# Editing a minibinder against a Mediterraneibacter PurC-like protein

Target, a purine catabolism PurC-like domain-containing protein from Mediterraneibacter (possibly just one domain): MKYTVKDLLESKQFPEMKLISGESELDREIKGARILEVPNMELFLSGGEILLTSLRTYENVEYQEFLEHLEGISKKHISAFVVREDQKTELQRSYLTILLEYAKSHQIPVIEIPKTMHYWGIIKHVLTCIYDMETAKLTYFKTTHDSLGGGVALLIS

Starting minibinder, 94 residues: MSEERERRYSRDIAEYAELLLRQFRVFVRENPDADDETLLNKAKKLFYSAIELMIVYDFFDEADEYAELAKKLESAEEVIKTFEEMKEEYRRRA

Predicted complex (target, then binder):
């Protein structure tokens, strides 16, 4: 049981999501969701995240520093970029172009969402789906252990 | 409107904190041999995720206060206790 980029894209809850590259990598497992709108966030990546961003945090970041952040992110084996159409400056638009080329060359899926879509709805949906799958695993293990000697349901309500 | 918006955002933060705390519990169960440093680092990564949502919602003072508190935390147990307190505070605000 795993939740994938394909599962996110096929969700009826987000019809405005559009895959714009990386269609060969839709089987990547999503293990978390994280917002990339603050500095120094790459230190907090564990791998398997989708990264939600409009690139606003890079307004005052030099080109070489931006490339270093992308390299740091790619080393964490993230599952997809989710880019919100909300670039306010020419610099943000140019960095979006660089991100798209970088993601394509590293075979990282890129999903586009409109500026009216809130990050929280996506995060809640993704994490709830991941937990539903983990809860199903825990129920299976608990049921097996109950048949061997009893116990209490492991589900969290 | 501003009051309604604040209640909605507080509910969102509390719900996110709950989901992140569940993610930590899953991590612990899937990594029974994780050492204290690994558990601390994972707990802090998740705690900072909640702070990032506060920043997205323009709760900069709260985000700064929790970030300063996080610097003082030296065990996963301390982080998780603080995380639970944050969740309950935002439930009260909702």
């Amino acid at each position: 049981m795993k939740y994938t980029v394909k599962d996110l894209l096929e969700s009826k809850q987000f019809p405005e999501m559009k895959l714009i590259s990386g269609e060969s990598e839709l089987d990547r497992e999503i293990k978390g969701a994280r917002i990339l709108e603050v500095p120094n966030m790459e230190l907090f990546l564990s791998g398997g995240e989708i990264l939600l961003t409009s690139l606003r945090t890079y307004e005052n970041v030099e080109y070489q520093e931006f490339l270093e952040h992308l390299e740091g992110i790619s080393k964490k084996h993230i599952s997809a970029f989710v880019v919100r159409e909300d670039q306010k400056t020419e610099l943000q638009r140019s960095y979006l172009t660089i991100l798209l080329e970088y993601a394509k060359s590293h075979q990282i899926p890129v999903i586009e969402i409109p500026k009216t879509m809130h990050y929280w709805g996506i995060i809640k949906h993704v994490l709830t789906c991941i937990y539903d799958m983990e809860t199903a695993k825990l129920t299976y293990f608990k049921t097996t252990h109950d048949s061997l000697g009893g116990g209490v349901a492991l589900l969290i309500s | 409107m501003s009051e309604e918006r604040e209640r909605r955002y507080s509910r969102d933060i509390a719900e996110y904190a709950e989901l992140l705390l569940r993610q930590f519990r899953v991590f612990v169960r899937e990594n029974p041999d994780a050492d204290d440093e690994t558990l601390l680092n994972k707990a802090k990564k998740l705690f900072y995720s909640a702070i990032e949502l506060m920043i997205v919602y323009d709760f900069f003072d709260e985000a700064d206060e929790y970030a300063e508190l996080a610097k003082k935390l030296e065990s996963a147990e301390e982080v998780i206790k603080t995380f639970e307190e944050m969740k309950e505070e935002y439930r009260r605000r909702a």

The site had two parts. Binder helix 1 lay along a helical surface formed by the target's W120, I123, K124, L127, Y131, E134 and L138. Binder helix 2 met the strand carrying the target's R34 and I35, along with nearby V38 and F44, and also reached W120.

Nothing here was measured in a lab: all structures and binding effects are computational predictions. Each round was built on and compared with the best design so far, called the template. Edited positions always belong to the binder.

## Round 1: R22→K

R22→K was predicted to be neutral. Arginine had rested against the target's Y131, and lysine did the same. Both offer a long, flexible chain with a positive tip, so the guanidinium group was probably dispensable. The starting design remained the template.

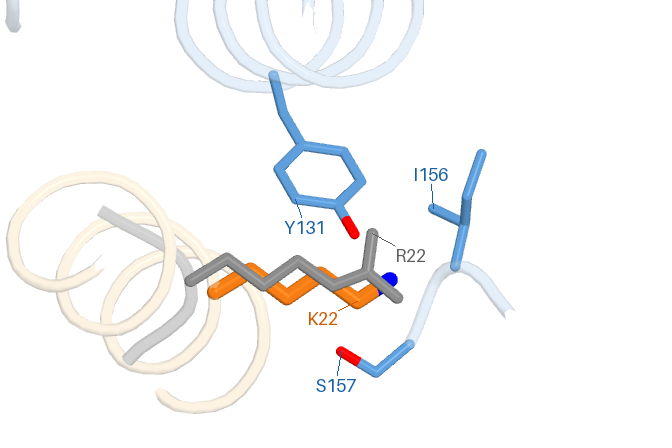
R22→K near target Y131, I156 and S157, with the old side chain gray, the new one orange and target residues blue. In every panel, a dashed line is a polar contact in that particular model; the text follows the consensus of the predictions, so the two can differ.

## Round 2: S49→W

With S49→W, the modelled interaction got weaker. The small serine had hydrogen-bonded to the target's R34, whereas the tryptophan variant could not be placed reliably. A bulky indole may not fit so close to the target's strand. The edit was dropped.

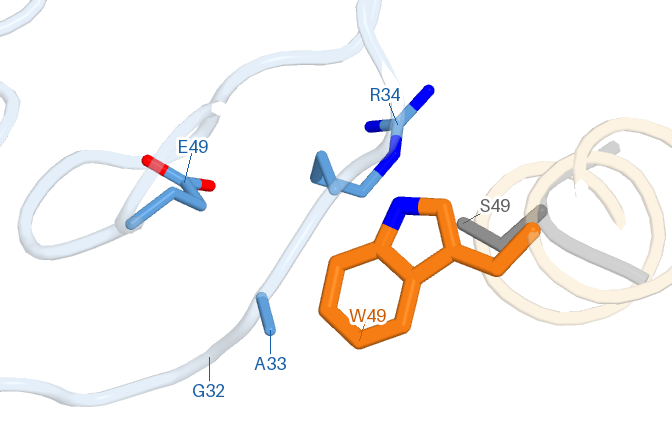
S49→W beside target G32, A33 and R34.

## Round 3: D12→P + E52→S

D12→P + E52→S was expected to give a weaker binder and was not kept. D12 had hydrogen-bonded to and leaned on the target's W120, while E52 had formed a salt bridge with target R34 and touched V38. The variant's binding position was uncertain. Proline can disrupt a helix, and serine lacks glutamate's reach and charge, so either edit could have been responsible.

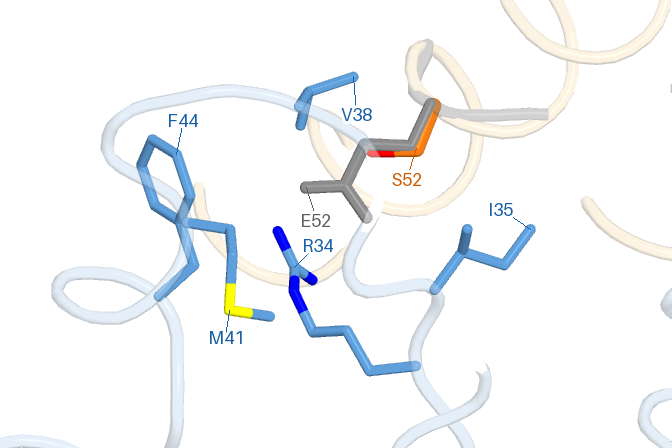
E52→S laid onto the earlier design's pose, near target R34, I35 and V38.

## Round 4: R22→M + I55→V

The pair R22→M + I55→V was predicted to be neutral. Methionine only grazed the target's Y131, valine kept isoleucine's contact with target V38, and binder R29 lost touch with target L138. These lighter contacts brought no evident net cost or gain, and the template stayed.

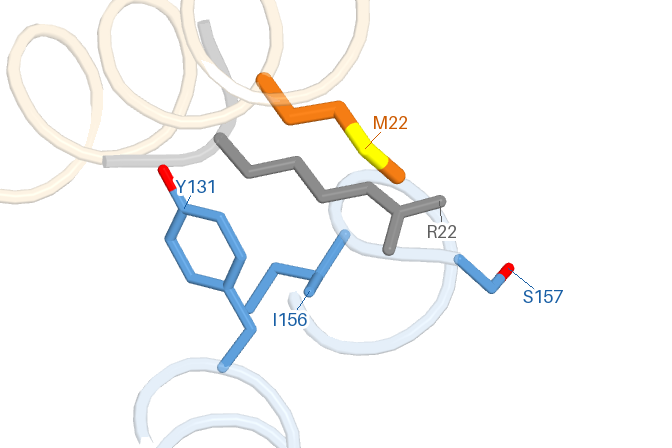
R22→M near target Y131, I156 and S157.

## Round 5: Y16→K + V26→F

The modelled interaction weakened with Y16→K + V26→F. Y16 had nestled among the target's W120, I123 and L127, and V26 had sat against Y131 and E134. No dependable binding mode emerged for the variant, which was discarded. Lysine may have put a charge into a hydrophobic patch, or phenylalanine may have crowded its neighbours.

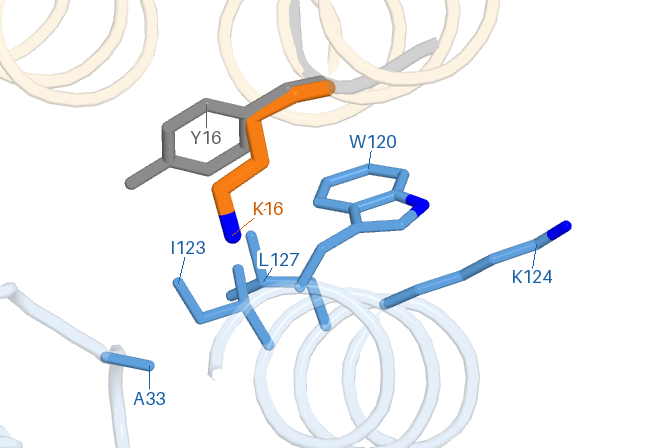
Y16→K laid onto the earlier design's pose, near target W120, I123 and L127.

## Round 6: D12→S + L19→I

D12→S + L19→I was predicted to be deleterious, leaving the template unchanged. D12 had engaged the target's W120, and L19 had lain against K124 and L127, but the variant's placement was too doubtful to read new contacts. Serine removes a charge and isoleucine moves a branch toward the backbone; their effects could not be separated.

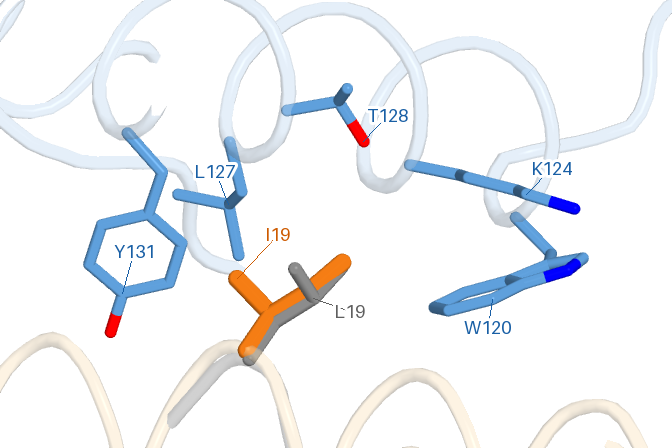
L19→I laid onto the earlier design's pose, near target K124, L127 and T128.

## Round 7: V56→I

The V56→I variant was expected to be a weaker binder. Valine had made a hydrophobic contact with the target's I35, and with isoleucine the complex no longer had a trustworthy arrangement. One extra carbon may have been too much for the space, and valine was retained.

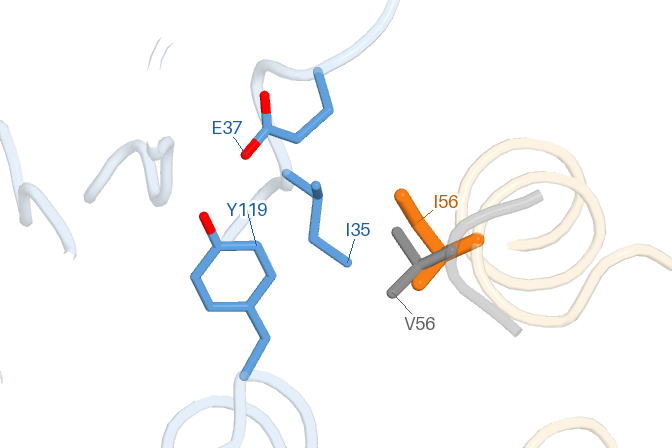
V56→I near target I35, E37 and Y119.

## Round 8: L21→M

L21→M made the modelled interaction much stronger. Neither leucine nor methionine had a consistent contact with the target, although binder K42 gained a hydrogen bond to target S46. The contacts did not explain so large a gain; the more flexible methionine may have changed how the binder's helices settled together. This variant became the template.

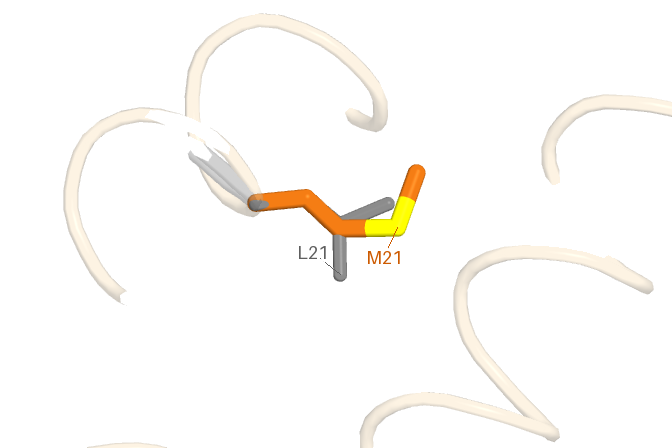
L21→M, with no target residue close enough to be drawn.

## Round 9: L19→M

L19→M was predicted to be deleterious. Leucine had touched the target's K124 and L127, while methionine touched W120 and L127, and the binder shifted. Binder E52 and V56 picked up target I35 and Y119, respectively. However, V26 lost target E134, R29 lost L138, and K42 lost its bond to S46. Leucine's shape may have held helix 1 in a better position, and it stayed.

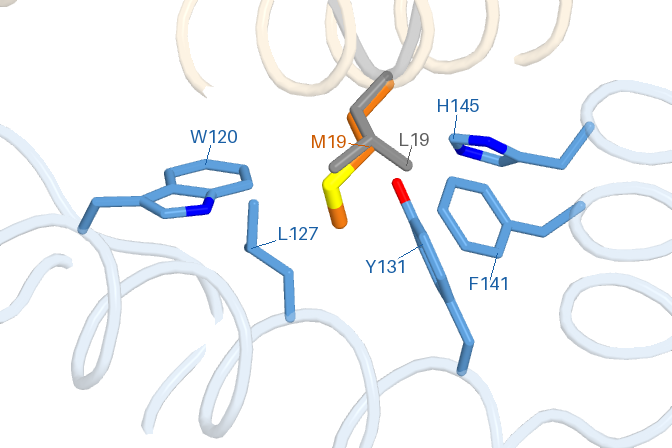
L19→M, with the old binder laid onto the new pose, near target W120, L127 and Y131.

## Round 10: L19→T + E30→R

A much weaker binder was expected from L19→T + E30→R, and neither edit was kept. E30 had sat near the target's like-charged E134, so arginine could in principle have relieved repulsion. Threonine, meanwhile, put a short, polar side chain where leucine had met target K124 and L127. The variant had no reliable placement, and the charge reversal could not be judged separately.

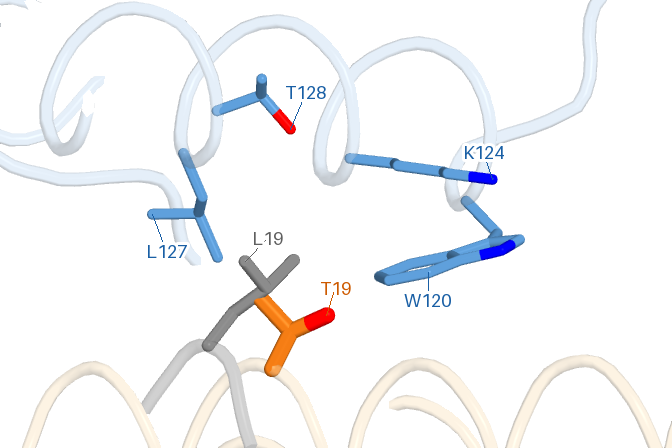
L19→T near target W120, K124, L127 and T128.

## Round 11: L19→W + K45→D

L19→W + K45→D was predicted to be strongly deleterious. Besides replacing the leucine against target K124 and L127, it removed K45, which had lain on target F44 near the like-charged K76 and shared a backbone hydrogen bond with R34. How the variant would sit was unclear. Tryptophan may have been too large, or aspartate too short to cover F44. The template was unchanged.

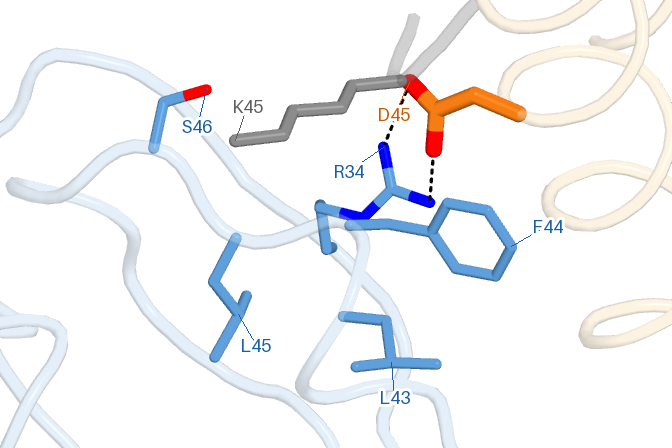
K45→D near target R34, F44 and S46.

## Round 12: Q23→L

With Q23→L, the modelled interaction became much stronger. Glutamine had hydrogen-bonded to the backbone of target K31 and touched L127. Leucine gave up that bond but lay against both L127 and Y131, suggesting that this patch preferred hydrophobic cover to a polar amide.

Binder E52 also gained a hydrogen bond to the backbone of target I35 and contacts with I35 and V38. Binder L19 lost target K124, K42 lost its bond to S46, and K45 was no longer near target K76. The edit joined L21→M in the template.

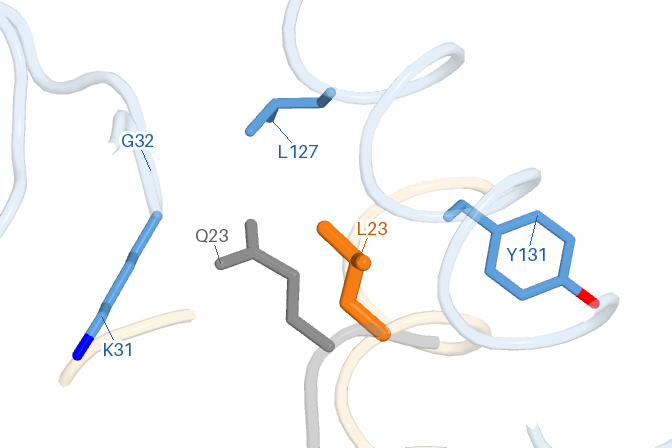
Q23→L among target K31, G32, L127 and Y131.

## Round 13: R5→Q + R22→K

R5→Q + R22→K was predicted to be beneficial, and both edits were carried forward. Position 5 had no lasting target contact before or after, and K22 rested on target Y131 as arginine had. The contacts therefore offered no explanation. R22→K alone had been predicted neutral in round 1, but on a different template, so the gain could not be assigned to R5→Q.

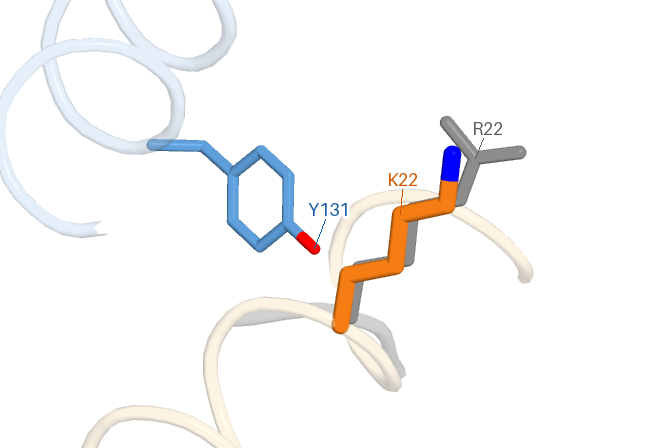
R22→K beside target Y131.

## Round 14: L19→V

The L19→V variant was expected to be a much weaker binder. Valine still touched the target's L127, but binder I55 lost target V38. New polar contacts, a hydrogen bond from binder E15 to target W120 and a salt bridge from binder D58 to target R56, did not compensate. The shorter side chain probably filled the space less well, and leucine was kept.

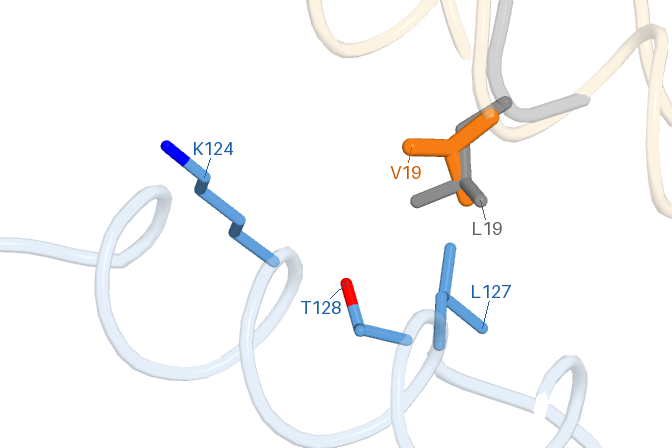
L19→V near target K124, L127 and T128.

## Round 15: D12→F

D12→F greatly weakened the modelled interaction and was rejected. Phenylalanine kept contact with the target's W120 but could not make aspartate's hydrogen bond. Binder Y9 and Y57 gained contacts with target H118, and E15 gained a hydrogen bond to W120. E15 also lost its salt bridge to target K124, while L53 lost W120 and I55 lost V38. The ring seems to have disturbed the arrangement around W120.

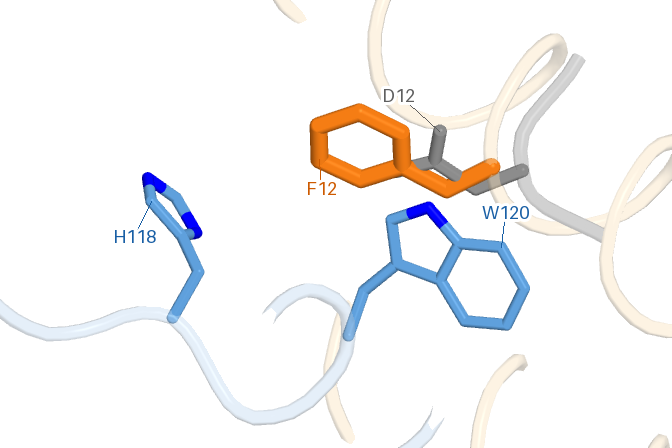
D12→F beside target H118 and W120.

## Round 16: L20→F

L20→F was predicted to be highly deleterious. Leucine had only brushed the target's L127, whereas phenylalanine pressed against it. The fuller contact did not account for the result, though the ring might have strained the local fit. The template kept L20.

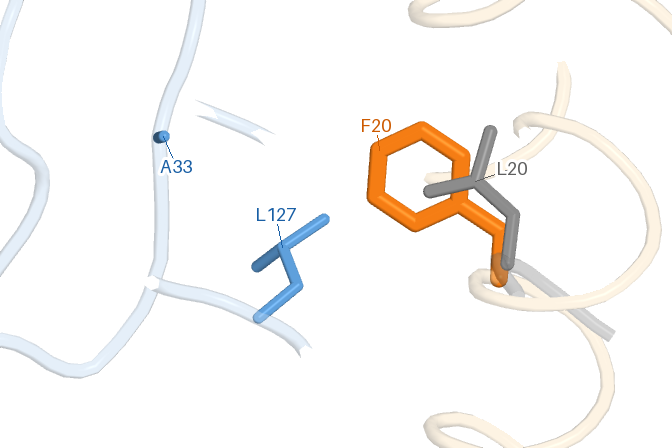
L20→F near target A33 and L127.

## Round 17: E52→Y

E52→Y was expected to yield a far weaker binder. Glutamate had formed a salt bridge with the target's R34, hydrogen-bonded to the I35 backbone and lain against I35. Tyrosine traded all of this for a contact with target M41.

Binder Y16 gained target L127 and a hydrogen bond to the A33 backbone, and L19 moved from L127 to K124. Binder K45 lost a hydrogen bond to target S46, and L53 lost I35. The carboxylate appeared to anchor helix 2 on the strand, and it was retained.

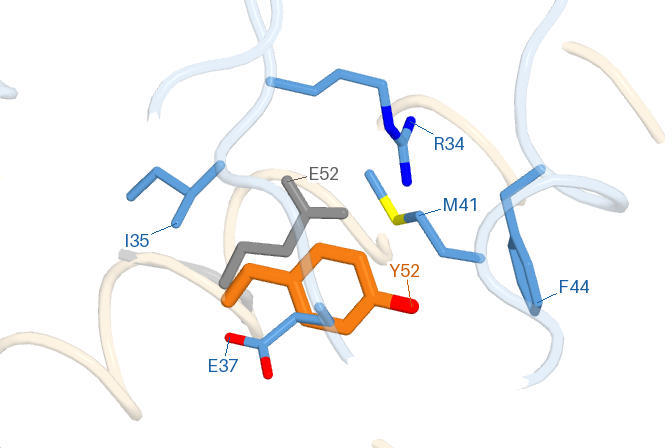
E52→Y among target R34, I35, M41 and F44.

## Round 18: K22→L

The modelled interaction got weaker with K22→L. Both side chains lay against the target's Y131, so the contacts did not reveal why. Since arginine, lysine and methionine (alongside I55→V) had all been tolerated, a long, flexible chain may suit this spot better than leucine's shorter, branched one. Lysine stayed.

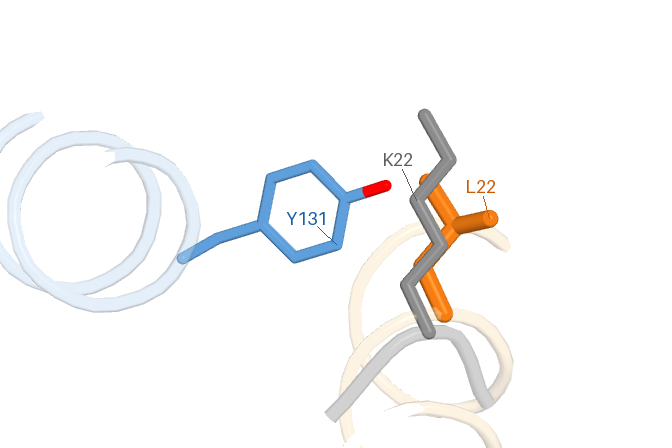
K22→L beside target Y131.

## The resulting design

The best design was the template from round 13, carrying R5→Q + L21→M + R22→K + Q23→L. It was expected to be a much stronger binder than the starting design, and its interface was modelled with confidence.

Final sequence: MSEEQERRYSRDIAEYAELLMKLFRVFVRENPDADDETLLNKAKKLFYSAIELMIVYDFFDEADEYAELAKKLESAEEVIKTFEEMKEEYRRRA

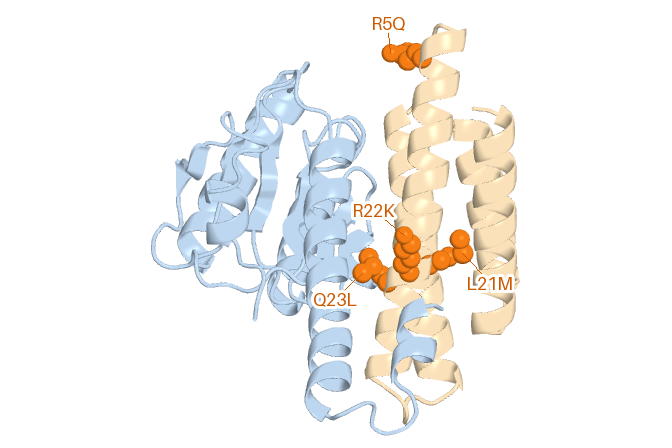
The final complex, with the target pale blue, the binder pale orange and side chains that differ from the start as orange spheres.

## What this target wants from a binder

On helix 1, the predictions favor well-fitted aliphatic side chains over the target's L127 and Y131. Leucine was preferred to glutamine at binder position 23, and to methionine or valine at 19. Position 22 seemed to suit a long, flexible chain beside Y131. Around target W120, they favor keeping the hydrogen-bonding D12, with Y16 covering W120 and I123 and E15 pairing with K124. V26 and R29 extended the interface toward target E134 and L138, although Y16, E15, V26 and R29 were never edited alone.

On helix 2, the predictions favor polar partners for the target's R34: a small serine at binder position 49 and a glutamate at 52, which also bonded to the I35 backbone. Around them, K45 and Y48 covered target F44, L53 bridged I35 and W120, I55 met V38, and a compact V56 sat against I35, E37 and Y119. Away from the interface, methionine was favored at 21 for reasons the contacts left open.

The main thing to avoid is adding bulk simply to gain contact. Aromatic replacements at binder positions 12, 20, 49 and 52 were each predicted to weaken binding, as was the small step from valine to isoleucine at 56. Overall, the predictions favor preserving the polar anchors at target W120 and R34 and covering L127 and Y131 with side chains of the right size.